Editing a minibinder against a PtsP/GAF domain protein

The target is the fused phosphoenolpyruvate-protein phosphotransferase PtsP/GAF domain protein from unclassified Chloroflexota.

The target sequence, possibly a single domain: MEANTAQDHLFQALYCVARTVNSSLDIMQVLQTIVNSTTEALSAKACSLRLLGPDHTHLLFGAAHGLSTGYRAKGPVALDQSDVDRQALAQRRTVYIPDARIDARFQYAQAAREEGIVSVLVVPLYVQDQPLGVLRVYTGSQRTFSEPELALAEAIGSLSALAIENGRLYERLNRNYHAAVEFGQREFE

The starting minibinder: NDEDSEETGAALAKELIALLQLLRNEQREILDSDDDEDPEEIVEAFEEVKEIQEEIDEAFEKLESV

A model of the two together, with the target as the first chain:
Amino acid sequence: MEANTAQDHLFQALYCVARTVNSSLDIMQVLQTIVNSTTEALSAKACSLRLLGPDHTHLLFGAAHGLSTGYRAKGPVALDQSDVDRQALAQRRTVYIPDARIDARFQYAQAAREEGIVSVLVVPLYVQDQPLGVLRVYTGSQRTFSEPELALAEAIGSLSALAIENGRLYERLNRNYHAAVEFGQREFE
Amino acid sequence: NDEDSEETGAALAKELIALLQLLRNEQREILDSDDDEDPEEIVEAFEEVKEIQEEIDEAFEKLESV
């Protein structure tokens, strides 16, 4: 019943994310495709992706879909001021907020009211034991997520984390490759 | 098998995930290695990464045609 629909959405999300990673030279395009595809796959109001900064104390903007410029202008999210993101990352578990307008764990309740955000799903992004960030799914009305919908969100999160890491690693390797080629050319004088 | 097309799609998705994990692991090993000085080894290792990416491209083409 719902398993076939959830499996179809999983394959579609896998395809969109992995195709973008495999065909794109721009990490920002990858992140944007992830949030666009997640919003569509879960029939959400919006989706955002934030990545841990170098010292793992802040979540930096990566991409968003369905959020106004005003809402996005909040800047980096300090983890010591966001219980929901900290909980998701520390426990490696998706966190569900039924109503962000009144939940004390959500740092920006008034902004959520103005943006029309109600329920929030926070999916931690990990590869093996390394945290990378969070994927947030936002709804415009209070919504519960079924077990297949949660599984889809978590699968998208896992694939997204892998795609992001592969893109970062490839960029570093590509720089090493070009440096090696340029070094060889200089040797011939 | 009556569910061949659905099982084929699931099998391709598992193959794709495994290839992406292989790509991650290979790239990580290259970057973490202490052979960071030999340009010829860097070029050869990167060419192996490109081969894995071609396998991923092929897996996508199969999935797209399903």

Every structure and binding change here is a computational prediction, not an observation.

1. We begin by editing the binder's leucine 16 to histidine and glutamine 53 to glutamate. The leucine rests on the target's Ala18, the glutamine on its Tyr170. Together, the edits are expected to weaken the complex greatly. No reliable bound arrangement emerges, so we can only suspect that a polar ring or an added charge fits poorly. The starting design remains our baseline, the best so far.

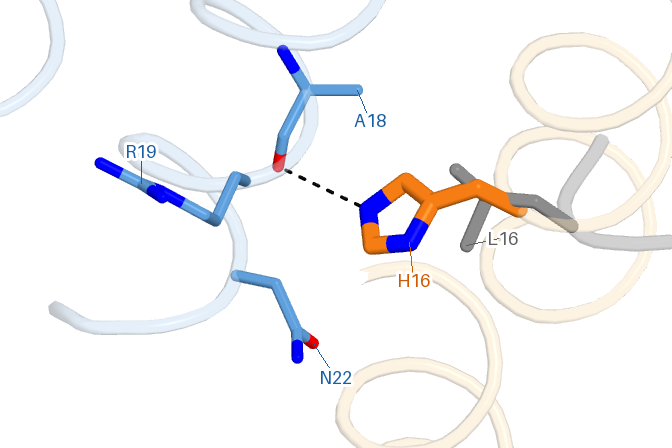
Leucine 16 to histidine, with the old side chain in gray, the new one in orange, and the target's Ala18, Arg19 and Asn22 in blue. Here and below, any dashes link polar atoms that lie close in one sampled model; a bond that most other predictions lack is treated as absent in the text.

2. Next come alanine 13 to glutamate and isoleucine 30 to alanine, at residues touching the target's Phe11 and Leu173, respectively. Set against the baseline, this design is predicted to be a roughly equivalent binder. Glu13 meets the target's Leu14 instead, Ala30 still reaches Leu173, and the binder's Asp34 gains a hydrogen bond to the target's Asn176. Gains and losses may cancel, and we keep neither edit.

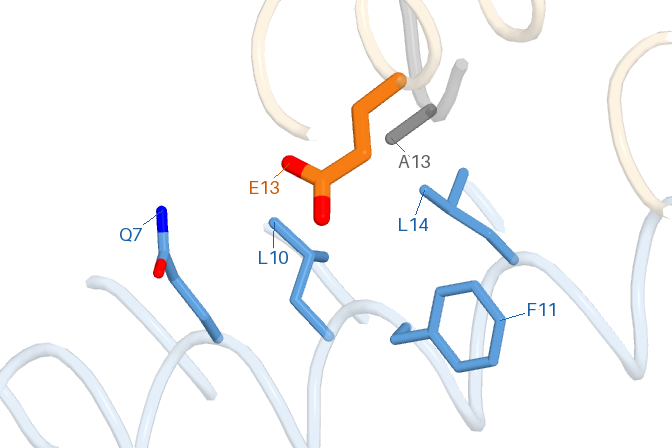
Alanine 13 to glutamate, beside the target's Gln7, Leu10, Phe11 and Leu14.

3. Now take glutamine 21 to asparagine and arginine 28 to glycine. The glutamine lies against the target's Leu162, while the arginine only grazes its Leu169. For this design, the modelled interface binds worse. The contacts are essentially unchanged and do not explain why, though glycine may destabilize the binder's first helix. The baseline stands.

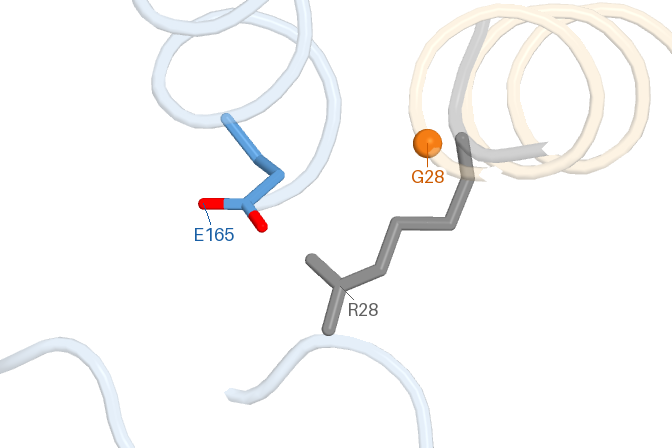
Arginine 28 to glycine, with the target's Glu165.

4. This design pairs glutamate 6 to methionine with phenylalanine 46 to methionine. The glutamate has no steady partner, whereas the ring sits among the target's Tyr170, Leu173, Asn174 and Tyr177. Note that the edits are expected to leave binding about unchanged. Met6 reaches the target's Pro148, and Met46 keeps all the ring's partners but Asn174, suggesting that a flexible hydrophobic chain can stand in. Neither is carried forward.

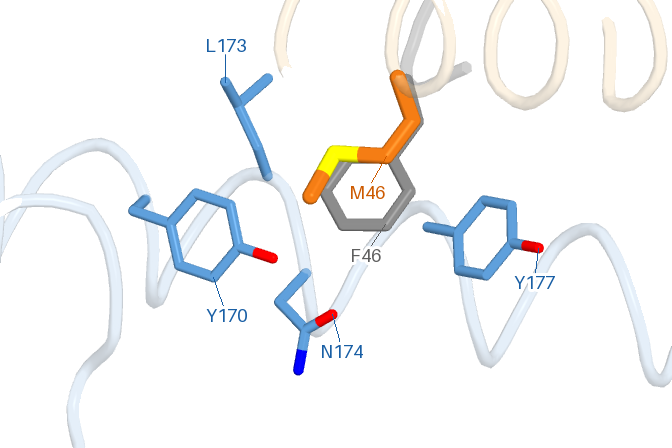
Phenylalanine 46 to methionine, among the target's Tyr170, Leu173, Asn174 and Tyr177.

5. Consider asparagine 25 to histidine with glutamine 27 to leucine. The asparagine just brushes the target's Gln128. The glutamine lies among the target's Leu169, Tyr170 and Leu173, hydrogen-bonding to its Asn166 and the backbone of Tyr170. Against the baseline, this is predicted to be a far weaker binder, and we drop it. It cannot be placed on the target with confidence. One plausible cause is that leucine's side chain cannot make those hydrogen bonds.

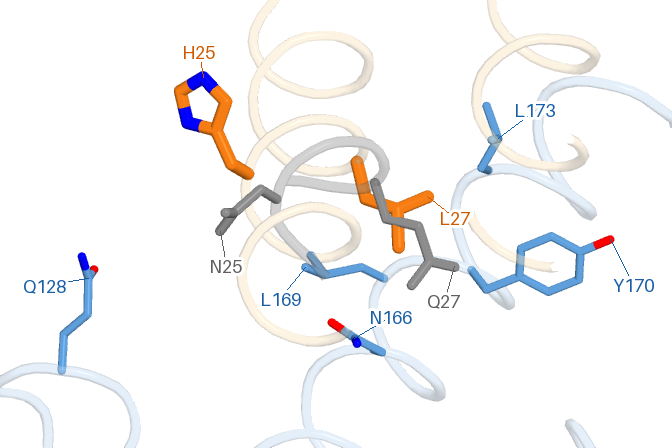
Glutamine 27 to leucine and asparagine 25 to histidine, with the target's Gln128, Asn166, Leu169, Tyr170 and Leu173.

6. We turn to glycine 9 to arginine and alanine 13 to phenylalanine. The alanine touches the target's Phe11, which the glycine scarcely reaches. Here the computed interface binds better. Arg9 now leans on Phe11, and Phe13 spreads across the target's Phe11, Leu14 and Tyr15. Larger side chains probably cover this hydrophobic patch more fully, though we cannot divide the credit. Both edits enter the baseline.

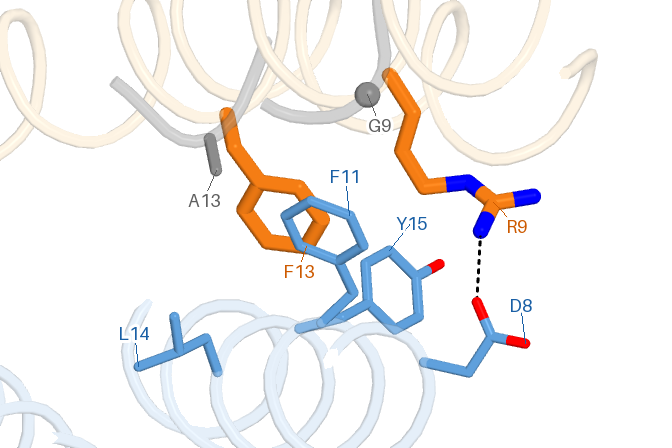
Alanine 13 to phenylalanine and glycine 9 to arginine, with the target's Asp8, Phe11, Leu14 and Tyr15.

7. Now we try arginine 28 to alanine and glutamate 64 to tyrosine. The arginine sits near the target's like-charged Arg172. The glutamate touches and hydrogen-bonds to the target's Tyr15 and forms a salt bridge with its Arg19. These edits are expected to weaken the complex greatly, so the baseline holds. Ala28 skims the target's Leu169, and Tyr64 stays against Tyr15 without either polar bond. Losing those bonds while adding a bulky ring may be costly, or the arginine may matter more than its contacts suggest.

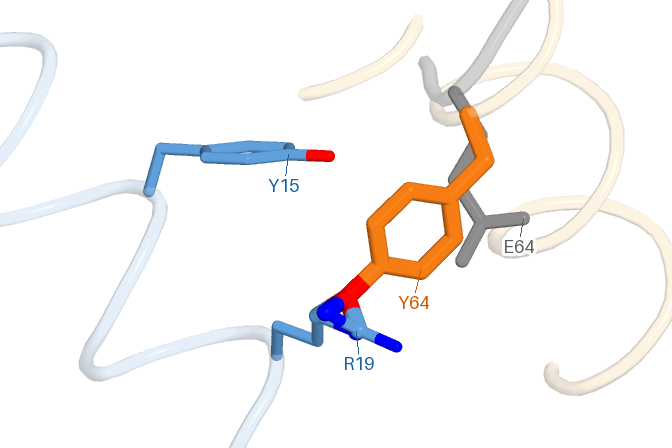
Glutamate 64 to tyrosine, beside the target's Tyr15 and Arg19.

8. Leucine 31 to tryptophan comes with phenylalanine 46 to methionine. On the target, the leucine touches Leu169, Arg172 and Leu173, and the phenylalanine Tyr170, Leu173, Asn174 and Tyr177. Compared with the baseline, this is modelled as a similar binder. Trp31 trades Leu169 for the target's Asn176, and Met46 keeps the same partners. Both sites apparently stay adequately covered, and we adopt neither edit.

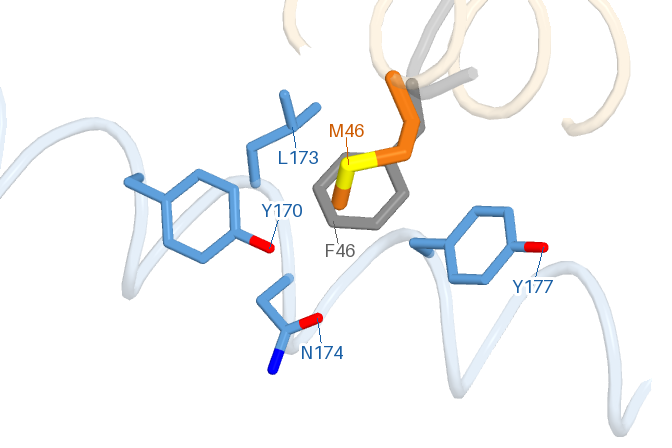
Phenylalanine 46 to methionine, facing the target's Tyr170, Leu173, Asn174 and Tyr177.

9. Next are arginine 24 to tyrosine and proline 39 to arginine. The old arginine touches the target's Val127 and Leu162, hydrogen-bonds to its Gln128 and pairs with its Glu165; the proline meets its Ala180 and Phe183. The interface is predicted to bind much as before. Tyr24 gives up the side-chain bonds but keeps a backbone bond to the target's Asn166 and touches its Leu169. Arg39 gains a salt bridge to the target's Glu187, which may compensate. The baseline is unchanged.

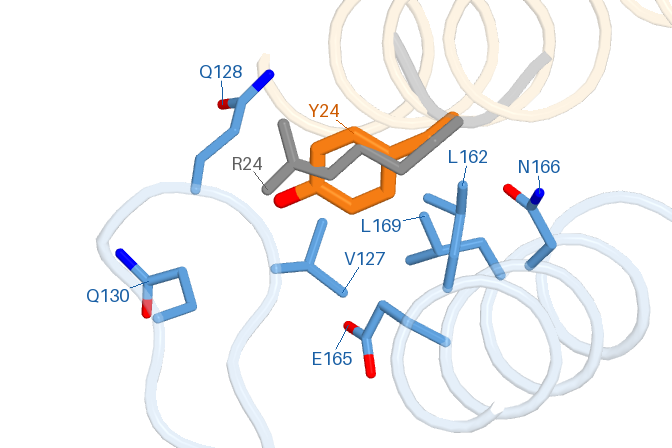
Arginine 24 to tyrosine, with target residues including Val127, Gln128, Glu165, Asn166 and Leu169.

10. Take glutamate 6 to lysine and glutamine 27 to tryptophan. The glutamate grazes the target's Gln7, while the glutamine hydrogen-bonds to its Asn166 and Tyr170 backbone. The pair is expected to weaken the complex severely, and we discard it. There is no dependable bound structure to inspect. As with leucine, a hydrophobic replacement probably cannot reproduce the glutamine's bonding, and tryptophan may also crowd the site.

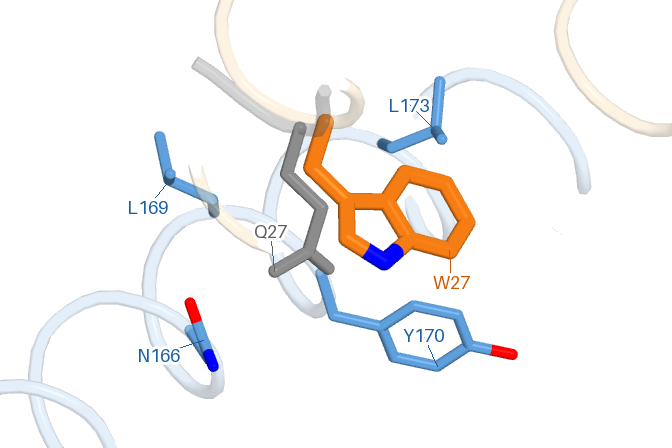
Glutamine 27 to tryptophan, with the target's Asn166, Leu169, Tyr170 and Leu173.

11. On the second helix, we edit phenylalanine 60 to leucine and glutamate 61 to aspartate. The ring contacts the target's Tyr15, Ala18, Arg19 and Asn22; the glutamate has no lasting contact. Set against the baseline, this is predicted to be a stronger binder. Leu60 retains all but Asn22, and Asp61 forms a salt bridge with Arg19. The smaller leucine may let the helix settle while the acid finds its partner. We carry both forward.

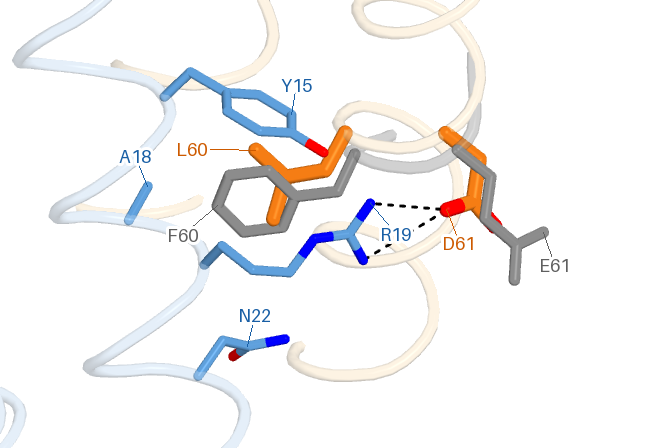
Phenylalanine 60 to leucine and glutamate 61 to aspartate, with the target's Tyr15, Ala18, Arg19 and Asn22.

12. Now come leucine 31 to serine and isoleucine 56 to aspartate. The leucine covers the target's Leu169, Arg172 and Leu173, and the isoleucine abuts its Asn22. For this design, the interface is computed to bind far worse. Its placement is too uncertain to read contacts, but exchanging hydrophobic side chains for short polar ones probably sacrifices buried surface. We keep the baseline.

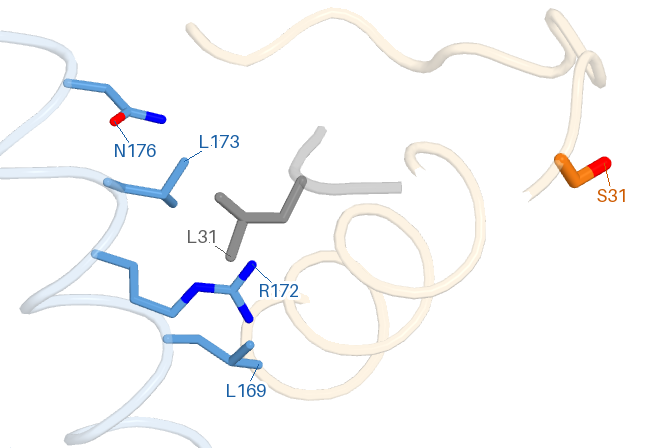
Leucine 31 to serine, overlaid on the earlier design's pose, with the target's Leu169, Arg172, Leu173 and Asn176.

13. Consider isoleucine 17 to threonine and glutamine 53 to aspartate. The isoleucine touches the target's Leu14; the glutamine touches its Tyr170 and Asn22, with a backbone hydrogen bond to the latter. Note that these edits are expected to weaken the complex. Thr17 only brushes the target's Leu159 and Leu162, Asp53 has no steady partner, and the binder's Glu64 loses its salt bridge. Both replacements may be too short and polar, and neither is kept.

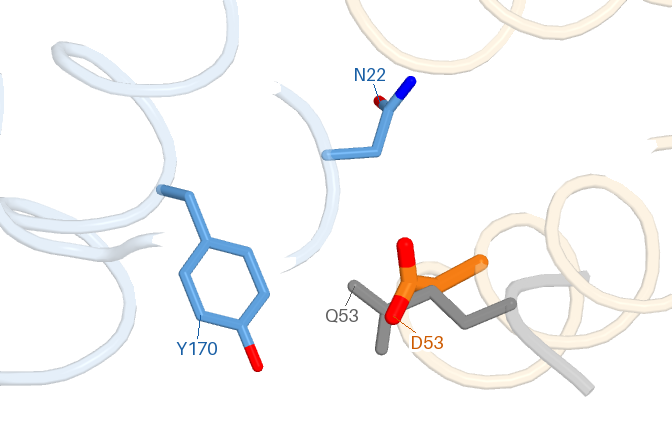
Glutamine 53 to aspartate, with the target's Asn22 and Tyr170.

14. This design combines leucine 23 to phenylalanine and isoleucine 56 to arginine, at residues resting on the target's Asn166 and Asn22, respectively. Relative to the baseline, it is predicted to be a much weaker binder. Phe23 adds the target's Tyr170, and Arg56 hydrogen-bonds to Asn22. Yet the binder's Phe13 loses the target's Phe11, and the binder's Leu16 loses the target's Leu14 and Ala18. Extra bulk may be prying the surfaces apart, and we set the design aside.

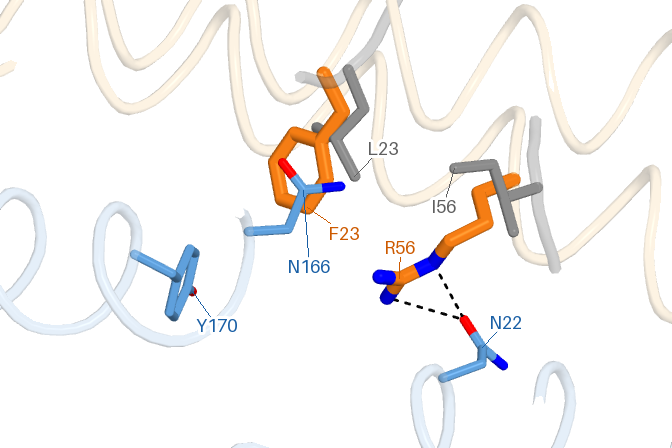
Leucine 23 to phenylalanine and isoleucine 56 to arginine, with the target's Asn22, Asn166 and Tyr170.

15. Phenylalanine 46 to methionine returns, with aspartate 57 to isoleucine. The ring has its familiar partners around the target's Tyr170 and Tyr177; the aspartate forms a salt bridge with the target's Arg19 and a hydrogen bond with its Asn22. The modelled interface binds far worse, and the baseline stays. Met46 retains its contacts, but Ile57 hardly reaches Asn22, and the binder's Gln53 lets go of it. Since methionine appeared in two neutral designs, the lost aspartate is the likelier cause, though it is not tested alone.

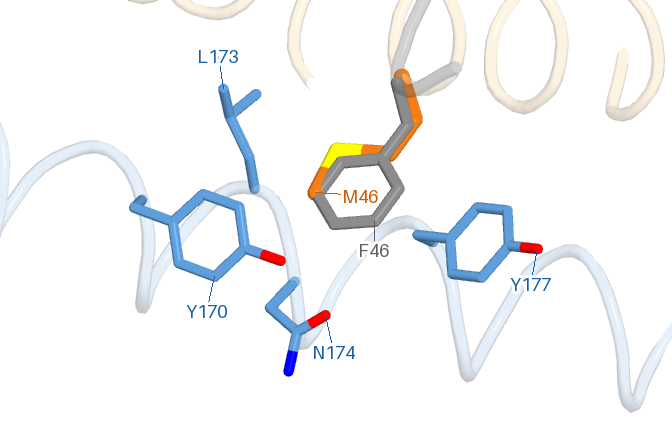
Phenylalanine 46 to methionine, alongside the target's Tyr170, Leu173, Asn174 and Tyr177.

16. Next, phenylalanine 13 to leucine accompanies glutamate 64 to asparagine. The ring currently touches the target's Phe11 and Leu14, and the glutamate bonds to its Tyr15 and Arg19. The edits are expected to leave the complex about as strong. Leu13 keeps only Leu14, and Asn64 merely touches Tyr15. The contacts do not explain this tolerance, which cautions us against blaming design 7 on lost bonds alone. Neither edit is retained.

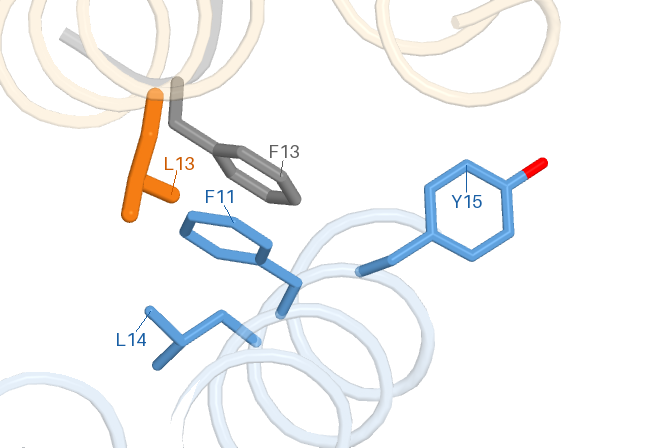
Phenylalanine 13 to leucine, beside the target's Phe11, Leu14 and Tyr15.

17. Now take leucine 20 to glutamine and leucine 63 to isoleucine. The first leucine touches the target's Leu162 and bonds through its backbone to the target's Asn166; the second grazes the target's Tyr15. Against the baseline, this is predicted to be a stronger binder. Gln20 keeps the old contacts and adds hydrogen bonds to the target's Asn22 and Leu159 backbone, while Ile63 settles against its Phe11 and Tyr15. Bridging two target helices and covering the aromatic patch may both help. Both edits join the baseline.

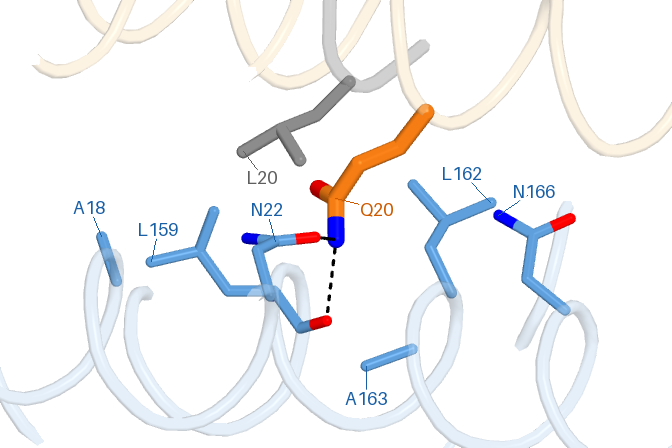
Leucine 20 to glutamine, among the target's Ala18, Asn22, Leu159, Leu162, Ala163 and Asn166.

Design 17 is the best overall, with predicted binding far better than at the start. It carries Arg9, Phe13, Gln20, Leu60, Asp61 and Ile63.

Its sequence: NDEDSEETRAALFKELIALQQLLRNEQREILDSDDDEDPEEIVEAFEEVKEIQEEIDEALDKIESV

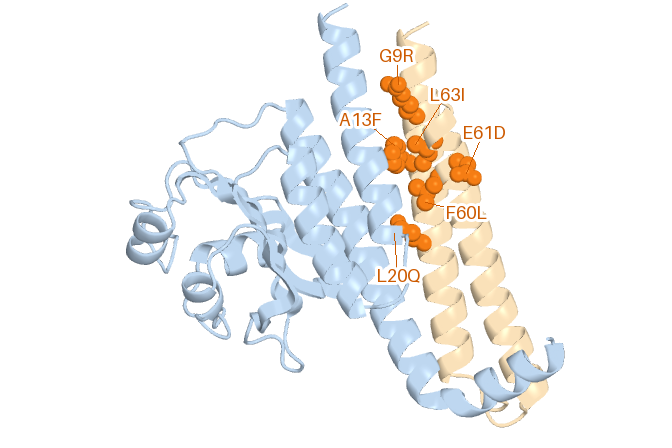
The final complex, with the target in pale blue, the binder in pale orange, and side chains that differ from the start as orange spheres.

So what does this target want? Because the edits come in pairs, our reading of each position is an inference. The predictions favor covering the target's Phe11, Leu14 and Tyr15 patch with hydrophobic side chains at binder positions 13, 60 and 63, helped by a long arginine at 9. In the middle, they favor glutamines at 20 and 27, hydrogen-bonded to the target's Asn22, Asn166 and nearby backbone. They also favor aspartates at 57 and 61 near the target's Arg19, although only the latter holds a steady contact in the final model. Around the target's Leu173 and Tyr177, they favor sizeable hydrophobic residues at 31 and 46, with some freedom of shape.

The same predictions argue against hydrophobic replacements at binder positions 27 and 57, charges at 56, acids at 53, and small polar residues at 17 and 31. They also suggest caution about aromatic bulk at 23 or 64 and about shortening the binder's Arg28.